The surface of the target that the binder covered was assembled from separate stretches of chain: V19 on a strand, P20, I21 and R22 in the loop after it, S25 and E29 on a helix, a second loop at L77, P78 and S79, and the end of the chain, where R109, R110 and V111 closed a helix and C112 followed. It offered greasy patches, exposed backbone, three arginines and one acid, E29. The target was a DUF1499 domain-containing protein from a Planctomycetota bacterium.

Target sequence: MGCSTSDSEEHPGLKPVRVPIRRESVFEEAKNLASELPGWRVVRADEREFVIVCERAGGMLAPASTVTIRVEGPEGLPSATVHCSSESRGGLFARDRQNVLEFMTPFRRRVC

The binder was a 93-residue minibinder, two helices joined by a proline-rich loop.

Starting binder sequence: PSAILKQIEEQYKQVKEWKKRLEEKIRYLEKMAKAATAPPPVPPPGPPPPPTPTVETIEKQIKRYKKWMKELDEAMEELKRLIKKMAEESEET

Backbone model:
Amino acid sequence: MGCSTSDSEEHPGLKPVRVPIRRESVFEEAKNLASELPGWRVVRADEREFVIVCERAGGMLAPASTVTIRVEGPEGLPSATVHCSSESRGGLFARDRQNVLEFMTPFRRRVC
Amino acid sequence: PSAILKQIEEQYKQVKEWKKRLEEKIRYLEKMAKAATAPPPVPPPGPPPPPTPTVETIEKQIKRYKKWMKELDEAMEELKRLIKKMAEESEET
Repeated sequence: MGCSTSDSEEHPGLKPVRVPIRRESVFEEAKNLASELPGWRVVRADEREFVIVCERAGGMLAPASTVTIRVEGPEGLPSATVHCSSESRGGLFARDRQNVLEFMTPFRRRVC
Repeated sequence: PSAILKQIEEQYKQVKEWKKRLEEKIRYLEKMAKAATAPPPVPPPGPPPPPTPTVETIEKQIKRYKKWMKELDEAMEELKRLIKKMAEESEET
């Protein structure tokens, strides 16, 4: 099992990000950032479900992984929560925690 | 006051504070954009410094933040309307 942001995480970088902006605008910013990260490829950006699916290429010792970014929030209200999760193909040297931090750290800096 | 009214008032306060932080980010980026257009000081001899963000990149981020500022203004106006409406309804009892 990979890594997912959650409120129960003790590490601040693994907690979800809450923003007082409509989920549509937050989703656009998350998509912009995901498109800028080196080694990341946006496979799908679903504006109806507010989900971005990315692939991160494997390295010499690390497997390829799928990183999913979700933006949740009530329709029409200026309140959104951003989650990130990562799952790897193969298990031993998975970088799922690193993947989540690589997105969430600059994202939090950009929106908070 | 009702618990719901207090929650809406607290949300208004949070949006206002977030808007203040966003204004600070915009001012910082505007300073960076000005610095990026100024002639550089005479560099020391040696290899060139690493590249900095372009003025275009900085200006695009400023535009996105300003769009968010408009969203926050709209959110604050909606919250004000709700606060006023709920205060009026409580006075009718």

Everything reported here, structures and changes in binding alike, was computed; nothing was measured. The starting design had no pose that could be trusted, so its contacts were unknown. It served as the first reference, and each candidate was compared with the reference of its moment, replacing it only when predicted to be better.

## Candidate 1: E71S

This substitution exchanged an acid on the binder's second helix for a small, neutral serine. What E71 touched could not be said, for want of a reliable pose.

The binder bearing E71S was predicted to engage the target less tightly than the reference did, and the reference stood. S71 had no dependable contacts either. The loss of negative charge may have mattered, but no contact was available to support that.

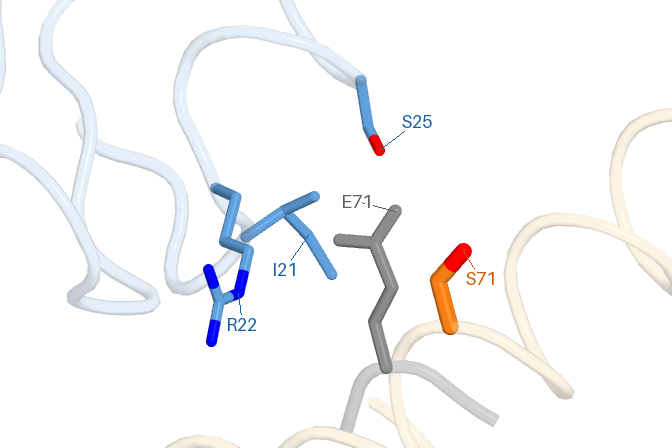
Close-up of E71S, with the old side chain in gray, the new one in orange and target residues I21, R22 and S25 in blue. The close-ups each come from a single predicted structure, whose polar contacts are dashed; some don't hold up in repeat predictions, and the text doesn't count them.

## Candidate 2: A75N

A75, also on helix 2, was a small nonpolar residue with no contacts that could be read. Asparagine brought a longer, polar side chain.

In summary, A75N was a predicted improvement, and it became the reference. N75 now lay against the target's P78. The likely reason is reach: asparagine extends further than alanine's single methyl group.

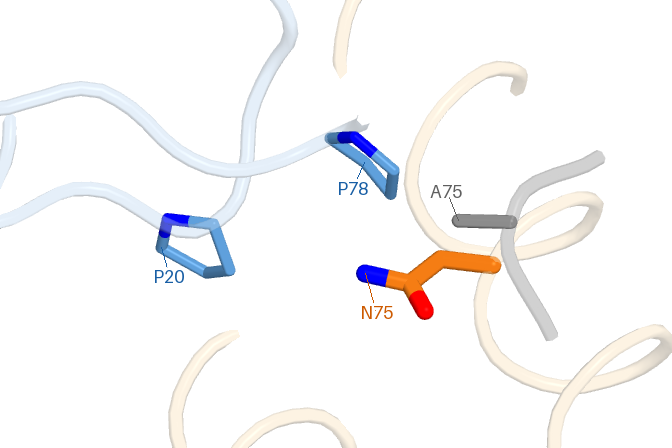
Close-up of A75N beside target residues P20 and P78.

## Candidate 3: W18H

In the new reference, W18 on helix 1 was pressed against the target's V19, P20, I21 and V111, and its side chain hydrogen-bonded to the backbone of V111. The substitution put a smaller, more polar aromatic ring there.

The predicted effect of W18H on target engagement was a large improvement, and it was carried forward. H18 kept the hydrogen bond and its contact with V19 and P20, while the binder's W68 gained a contact with S25. Tryptophan was probably bulkier than this spot needed.

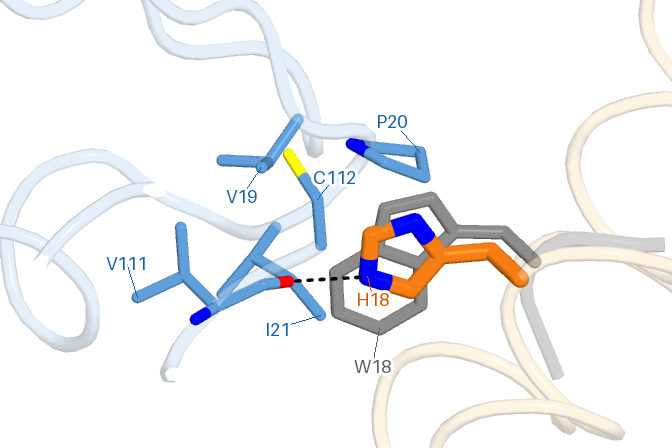
Close-up of W18H beside target residues V19, P20, I21, V111 and C112.

## Candidate 4: R64K

R64 on helix 2 formed a salt bridge with the target's E29, although it also sat near the like-charged R110. Lysine kept the positive charge on a differently shaped side chain.

The binder bearing R64K was predicted to engage the target less tightly than the reference did, and it was set aside. K64 still paired with E29, but W68 lost S25, and both E71 and L72 lost I21. Charge alone was apparently not enough; arginine's broader head group may have suited the site better.

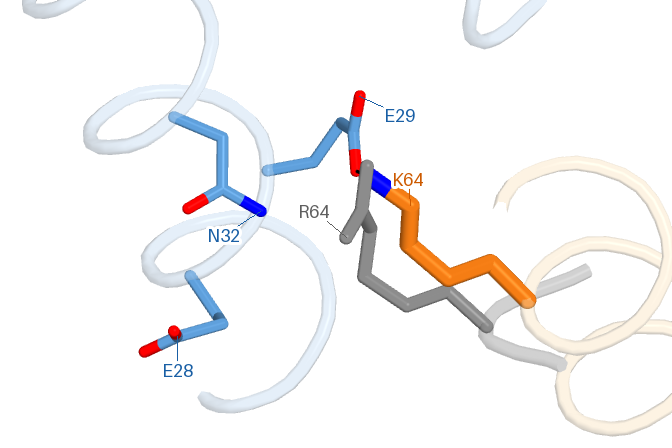
Close-up of R64K beside target residues E28, E29 and N32.

## Candidate 5: N75I

The substitution replaced N75, which rested on P78, with a branched, purely greasy side chain.

In summary, N75I was a large predicted setback, and N75 stayed. I75 still touched P78, and H18 picked up C112, but V15 lost P20, H18 lost V19 and E71 lost I21. Since the contact with P78 survived, the polar end of asparagine was probably worth something beyond it.

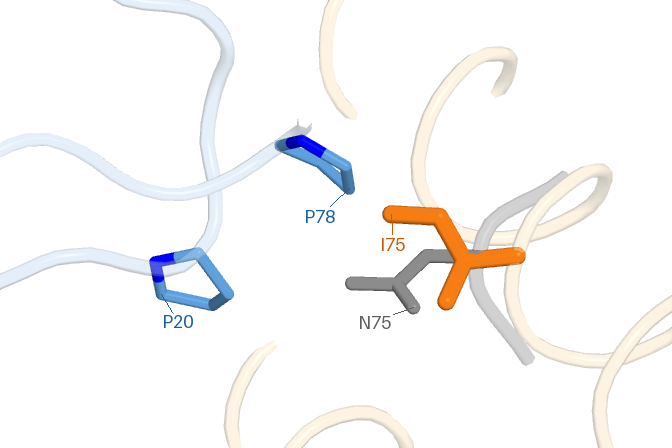
Close-up of N75I beside target residues P20 and P78.

## Candidate 6: K25I

K25 on helix 1 used its side chain to hydrogen-bond to the backbone of the target's R109. Isoleucine offered a nonpolar side chain instead.

The predicted effect of K25I on target engagement was a large reduction, so K25 was retained. No reliable pose came with I25. An isoleucine side chain cannot form hydrogen bonds, which plausibly accounts for much of the loss.

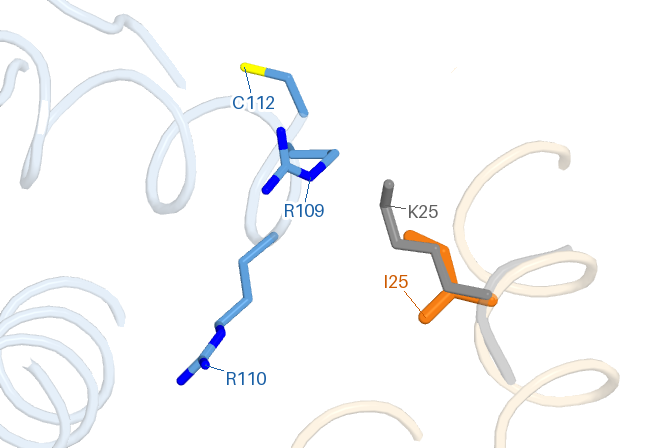
Close-up of K25I, the variant laid onto the earlier design's pose, beside target residues R109, R110 and C112.

## Candidate 7: P43G

P43 lay in the loop between the helices and had no lasting contact with the target. Glycine removed its ring and made the chain more flexible.

The binder bearing P43G was predicted to engage the target about as tightly as the reference did, and the reference was unchanged. G43 made no lasting contact either, in keeping with a position away from the interface.

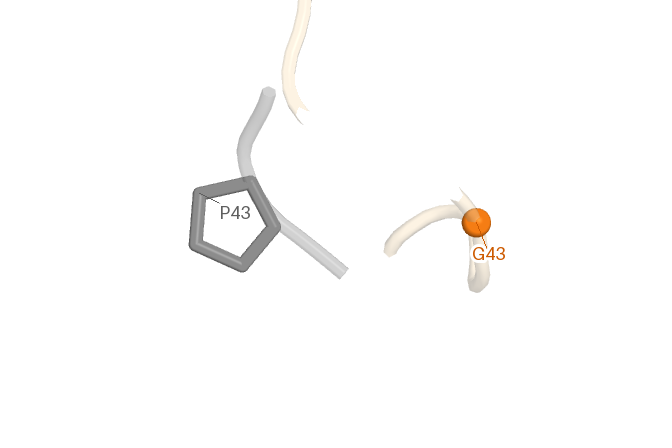
Close-up of P43G, the old binder laid onto the new pose, with no target residue near enough to be drawn.

## Candidate 8: R64H

Position 64 was tried again, this time with histidine in place of the arginine that paired with E29.

In summary, R64H was a large predicted setback, and R64 remained. H64 came only marginally near E28, E29 and N32, and the salt bridge was gone. Histidine is shorter than arginine and mostly uncharged at neutral pH, so it was probably a poor partner for the acid.

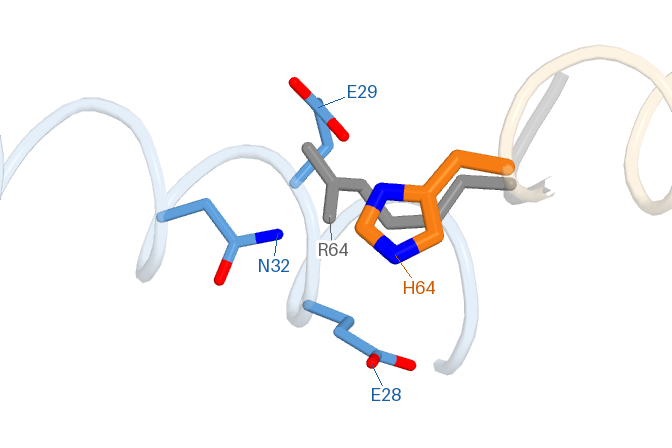
Close-up of R64H beside target residues E28, E29 and N32.

## Candidate 9: R21E

R21 on helix 1 hydrogen-bonded through its side chain to the backbone of the target's C112. Glutamate reversed the charge.

The predicted effect of R21E on target engagement was a large reduction, and R21 was kept. E21 had no trustworthy contacts. The lost hydrogen bond and the reversed charge are both plausible causes, and this candidate could not separate them.

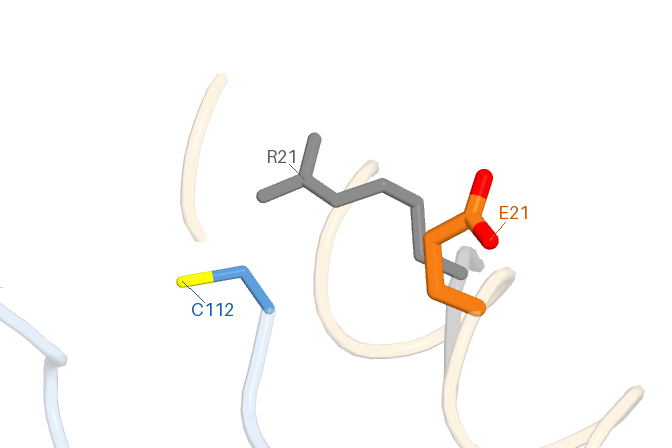
Close-up of R21E beside target residue C112.

## Candidate 10: K25R

K25, still bonded to the backbone of R109, was exchanged for the other long, positively charged residue.

The binder bearing K25R was predicted to engage the target less tightly than the reference did, and it was not adopted. Yet R25 hydrogen-bonded to the backbone of both R109 and R110, and H18 gained C112. The contacts do not explain the result.

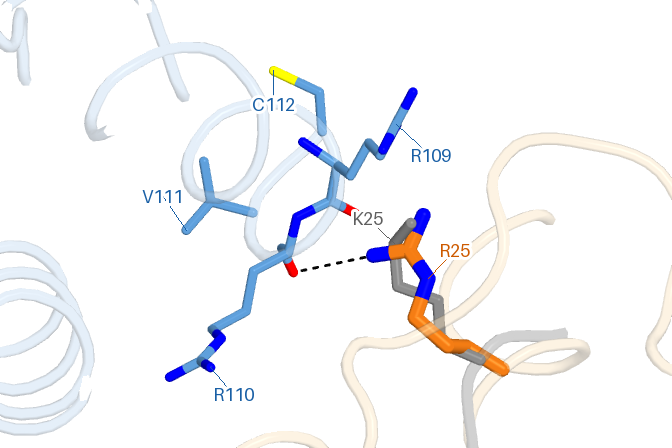
Close-up of K25R beside target residues R109, R110, V111 and C112.

## Candidate 11: Y65E

Y65 on helix 2 hydrogen-bonded through its side chain to the backbone of R110. Glutamate replaced the aromatic ring with an acid.

In summary, Y65E was a neutral change by prediction, and the reference stayed. E65 was only loosely near R109 and R110, and the whole pose shifted. Q11 gained packing and a backbone hydrogen bond at P78, and V15 also reached P78; H18 lost V19, R21 lost C112 and E71 lost I21. Gains and losses may have cancelled.

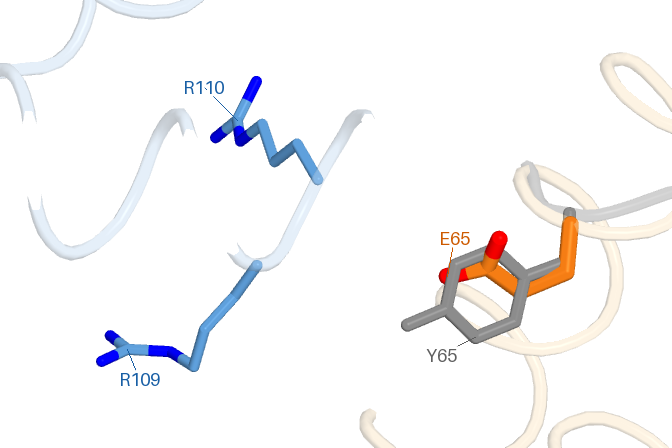
Close-up of Y65E, the old binder laid onto the new pose, beside target residues R109 and R110.

## Candidate 12: R21Y with E71A

Two substitutions came together. R21 bonded to the backbone of C112. E71 lay against I21 and R22 and hydrogen-bonded to S25 and to the backbone of R22. Tyrosine took the first position and alanine the second.

The predicted effect of the pair on target engagement was a large reduction, and neither was kept. Neither new residue had a reliable contact. Polar bonds were probably lost at both places, but the pair does not show how the damage was divided.

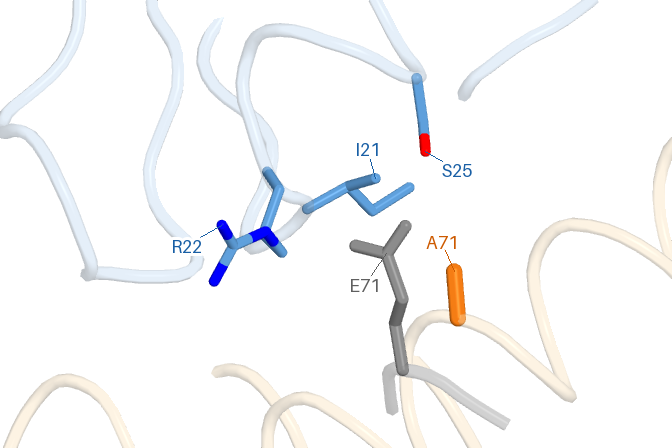
Close-up of E71A beside target residues I21, R22 and S25.

## Candidate 13: Q61G

Q61 on helix 2 had only marginal contact with E29 and R110. Glycine removed its side chain entirely.

The binder bearing Q61G was predicted to engage the target far less tightly than the reference did, and Q61 stayed. G61 touched nothing lastingly, though E71 gained a salt bridge with R22. Because so little contact was lost directly, the harm may have come from glycine loosening the helix.

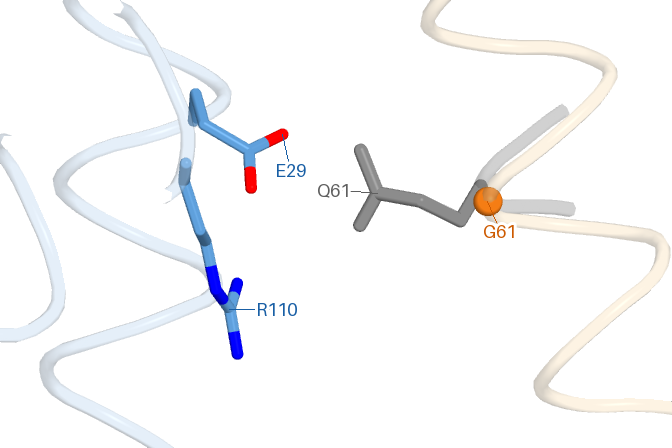
Close-up of Q61G beside target residues E29 and R110.

## Candidate 14: Q11L with W68I

Q11 on helix 1 had no lasting contact, while W68 on helix 2 packed against I21, S25, E29 and V111. Leucine and isoleucine replaced them together.

In summary, the pair was a predicted improvement and became the reference. L11 settled on P78 and S79, and I68 kept I21 and V111. The pose shifted: I8 reached L77, and K25 moved its hydrogen bond from R109 to the backbone of C112, which it also packed against. H18 lost V19, and R21 lost C112. Added greasy contact around P78 probably helped, but the two substitutions cannot be credited separately.

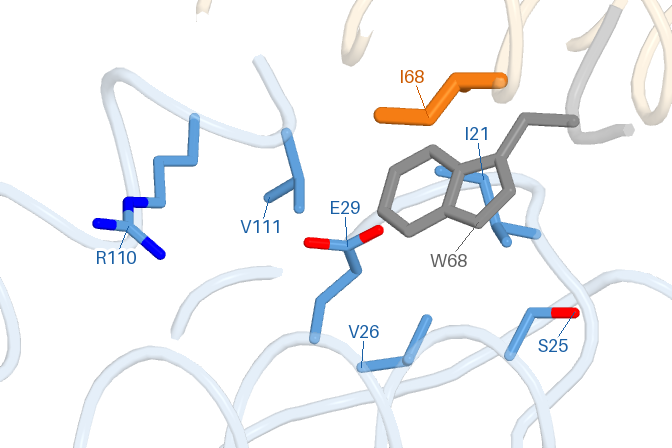
Close-up of W68I beside target residues I21, S25, V26, E29, R110 and V111.

## Candidate 15: K19A

K19 on helix 1 had no lasting contact with the target. Alanine removed its charge and most of its length.

The predicted effect of K19A on target engagement was about nil, and the reference stood. A19 made no lasting contact, so the position probably lay outside the interface.

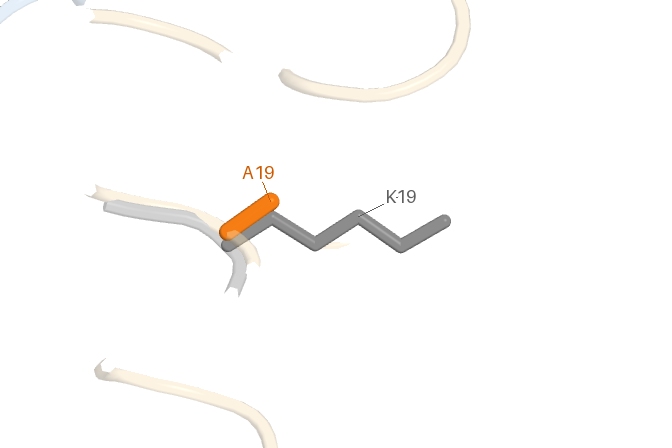
Close-up of K19A, with no target residue near enough to be drawn.

## Candidate 16: E10N

E10, near the start of helix 1, also lacked a lasting contact. Asparagine kept it polar but removed the charge.

The binder bearing E10N was predicted to engage the target about as tightly as the reference did, and it was not carried forward. N10 touched nothing lastingly. The neighboring L11 lost S79, apparently at little cost.

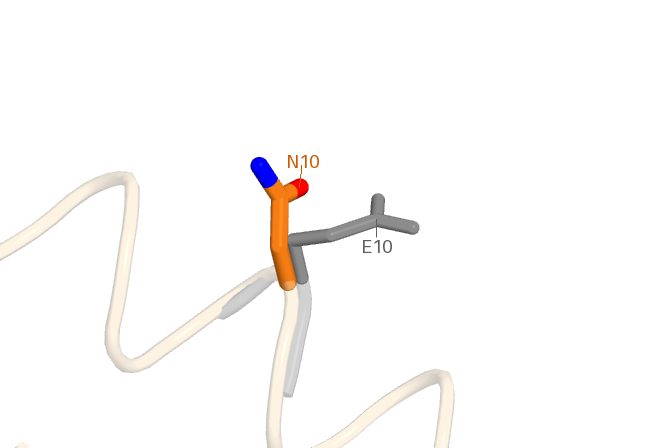
Close-up of E10N, with no target residue near enough to be drawn.

## Candidate 17: Q14A with L29T

Both substitutions fell on helix 1. Q14 was only marginally in contact with P20, and L29 had no lasting contact. Alanine and threonine took their places.

In summary, the pair was a predicted setback, and the reference was retained. A14 stayed marginally near P20, and T29 touched nothing. Elsewhere, Q61 lost its hydrogen bond to the backbone of R110, which may have contributed; the share of each substitution is unknown.

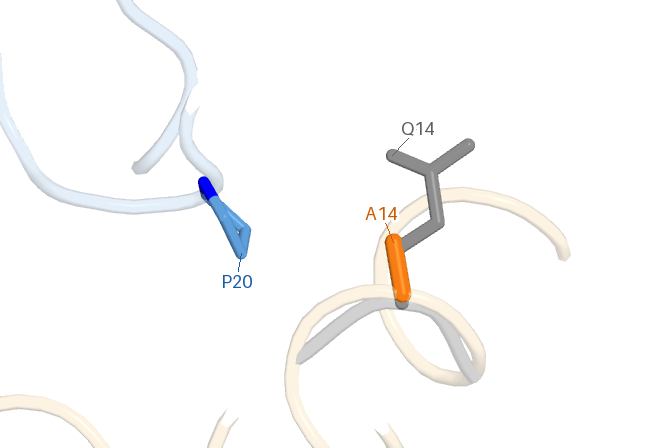
Close-up of Q14A beside target residue P20.

## Candidate 18: Q61W

In the current reference, the side chain of Q61 hydrogen-bonded to the backbone of R110. Tryptophan put a large aromatic ring there.

The predicted effect of Q61W on target engagement was a reduction, and Q61 stayed. W61 packed on R109 and R110, but R64 lost its contact and salt bridge with E29. The bulky ring probably disturbed its neighbor.

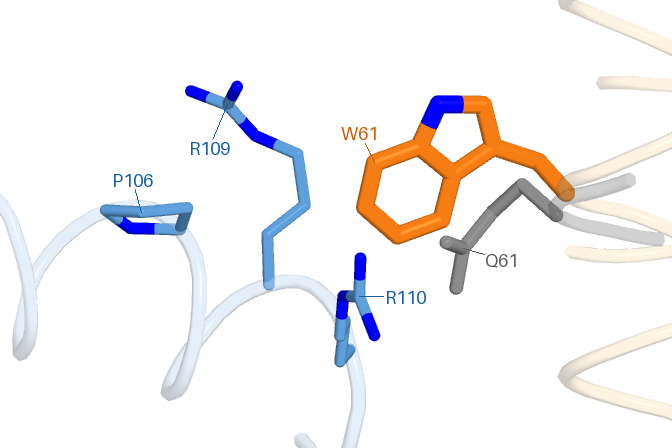
Close-up of Q61W beside target residues P106, R109 and R110.

## Candidate 19: T52A

T52, in the loop between the helices, had no lasting contact with the target. Alanine removed its hydroxyl group.

The binder bearing T52A was predicted to engage the target about as tightly as the reference did, and the reference stood. A52 made no lasting contact either, as might be expected of a residue away from the surface.

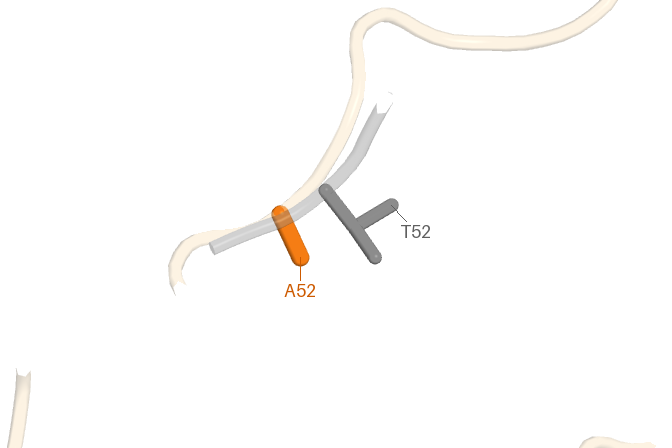
Close-up of T52A, with no target residue near enough to be drawn.

## The overall best

The best design was the one that carried A75N, W18H, Q11L and W68I. It was predicted to be far better than the start, with a confident modelled interface.

Final binder sequence: PSAILKQIEELYKQVKEHKKRLEEKIRYLEKMAKAATAPPPVPPPGPPPPPTPTVETIEKQIKRYKKIMKELDENMEELKRLIKKMAEESEET

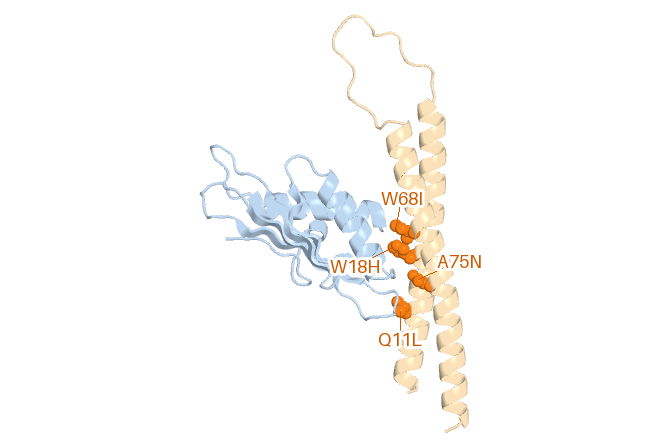
The whole final complex, with the target in pale blue, the binder in pale orange and the side chains that differ from the start as orange spheres.

## What this target wants from a binder

The predictions favored greasy side chains of moderate size over the target's nonpolar patches. In the final model, I8 met L77, L11 and L79 met P78, V15 met P20, and I68 met I21 and V111. At position 18, histidine was favored over tryptophan, touching P20 and C112 while bonding to the backbone of V111. The case for L11 and I68 rests on a joint trial.

Polar residues carried the rest. Position 64 favored arginine facing E29; lysine kept the salt bridge yet fared worse, and histidine worse still. Position 25 favored lysine, bonded to the backbone at the chain's end, over arginine or isoleucine. Position 75 favored asparagine, which touched P78 and hydrogen-bonded to R22, over alanine or isoleucine. An acid at 71 seemed useful for R22 and S25, though one of its two trials lacked a trusted pose and the other included a second substitution. E78 added a salt bridge with R22 but was never varied.

Position 61 favored glutamine over both glycine and tryptophan. R21 was best left alone in the earlier pose, but its contact was gone from the final one, so its present role is uncertain. Y65 bonded to the backbone of R109, yet glutamate had done about as well there in an earlier reference.

The predictions advise against removing the positive charge facing E29, putting isoleucine at 25 or 75, and placing glycine or a bulky ring at 61. Positions 10, 19, 43 and 52 tolerated the single changes tried, and offered little to gain.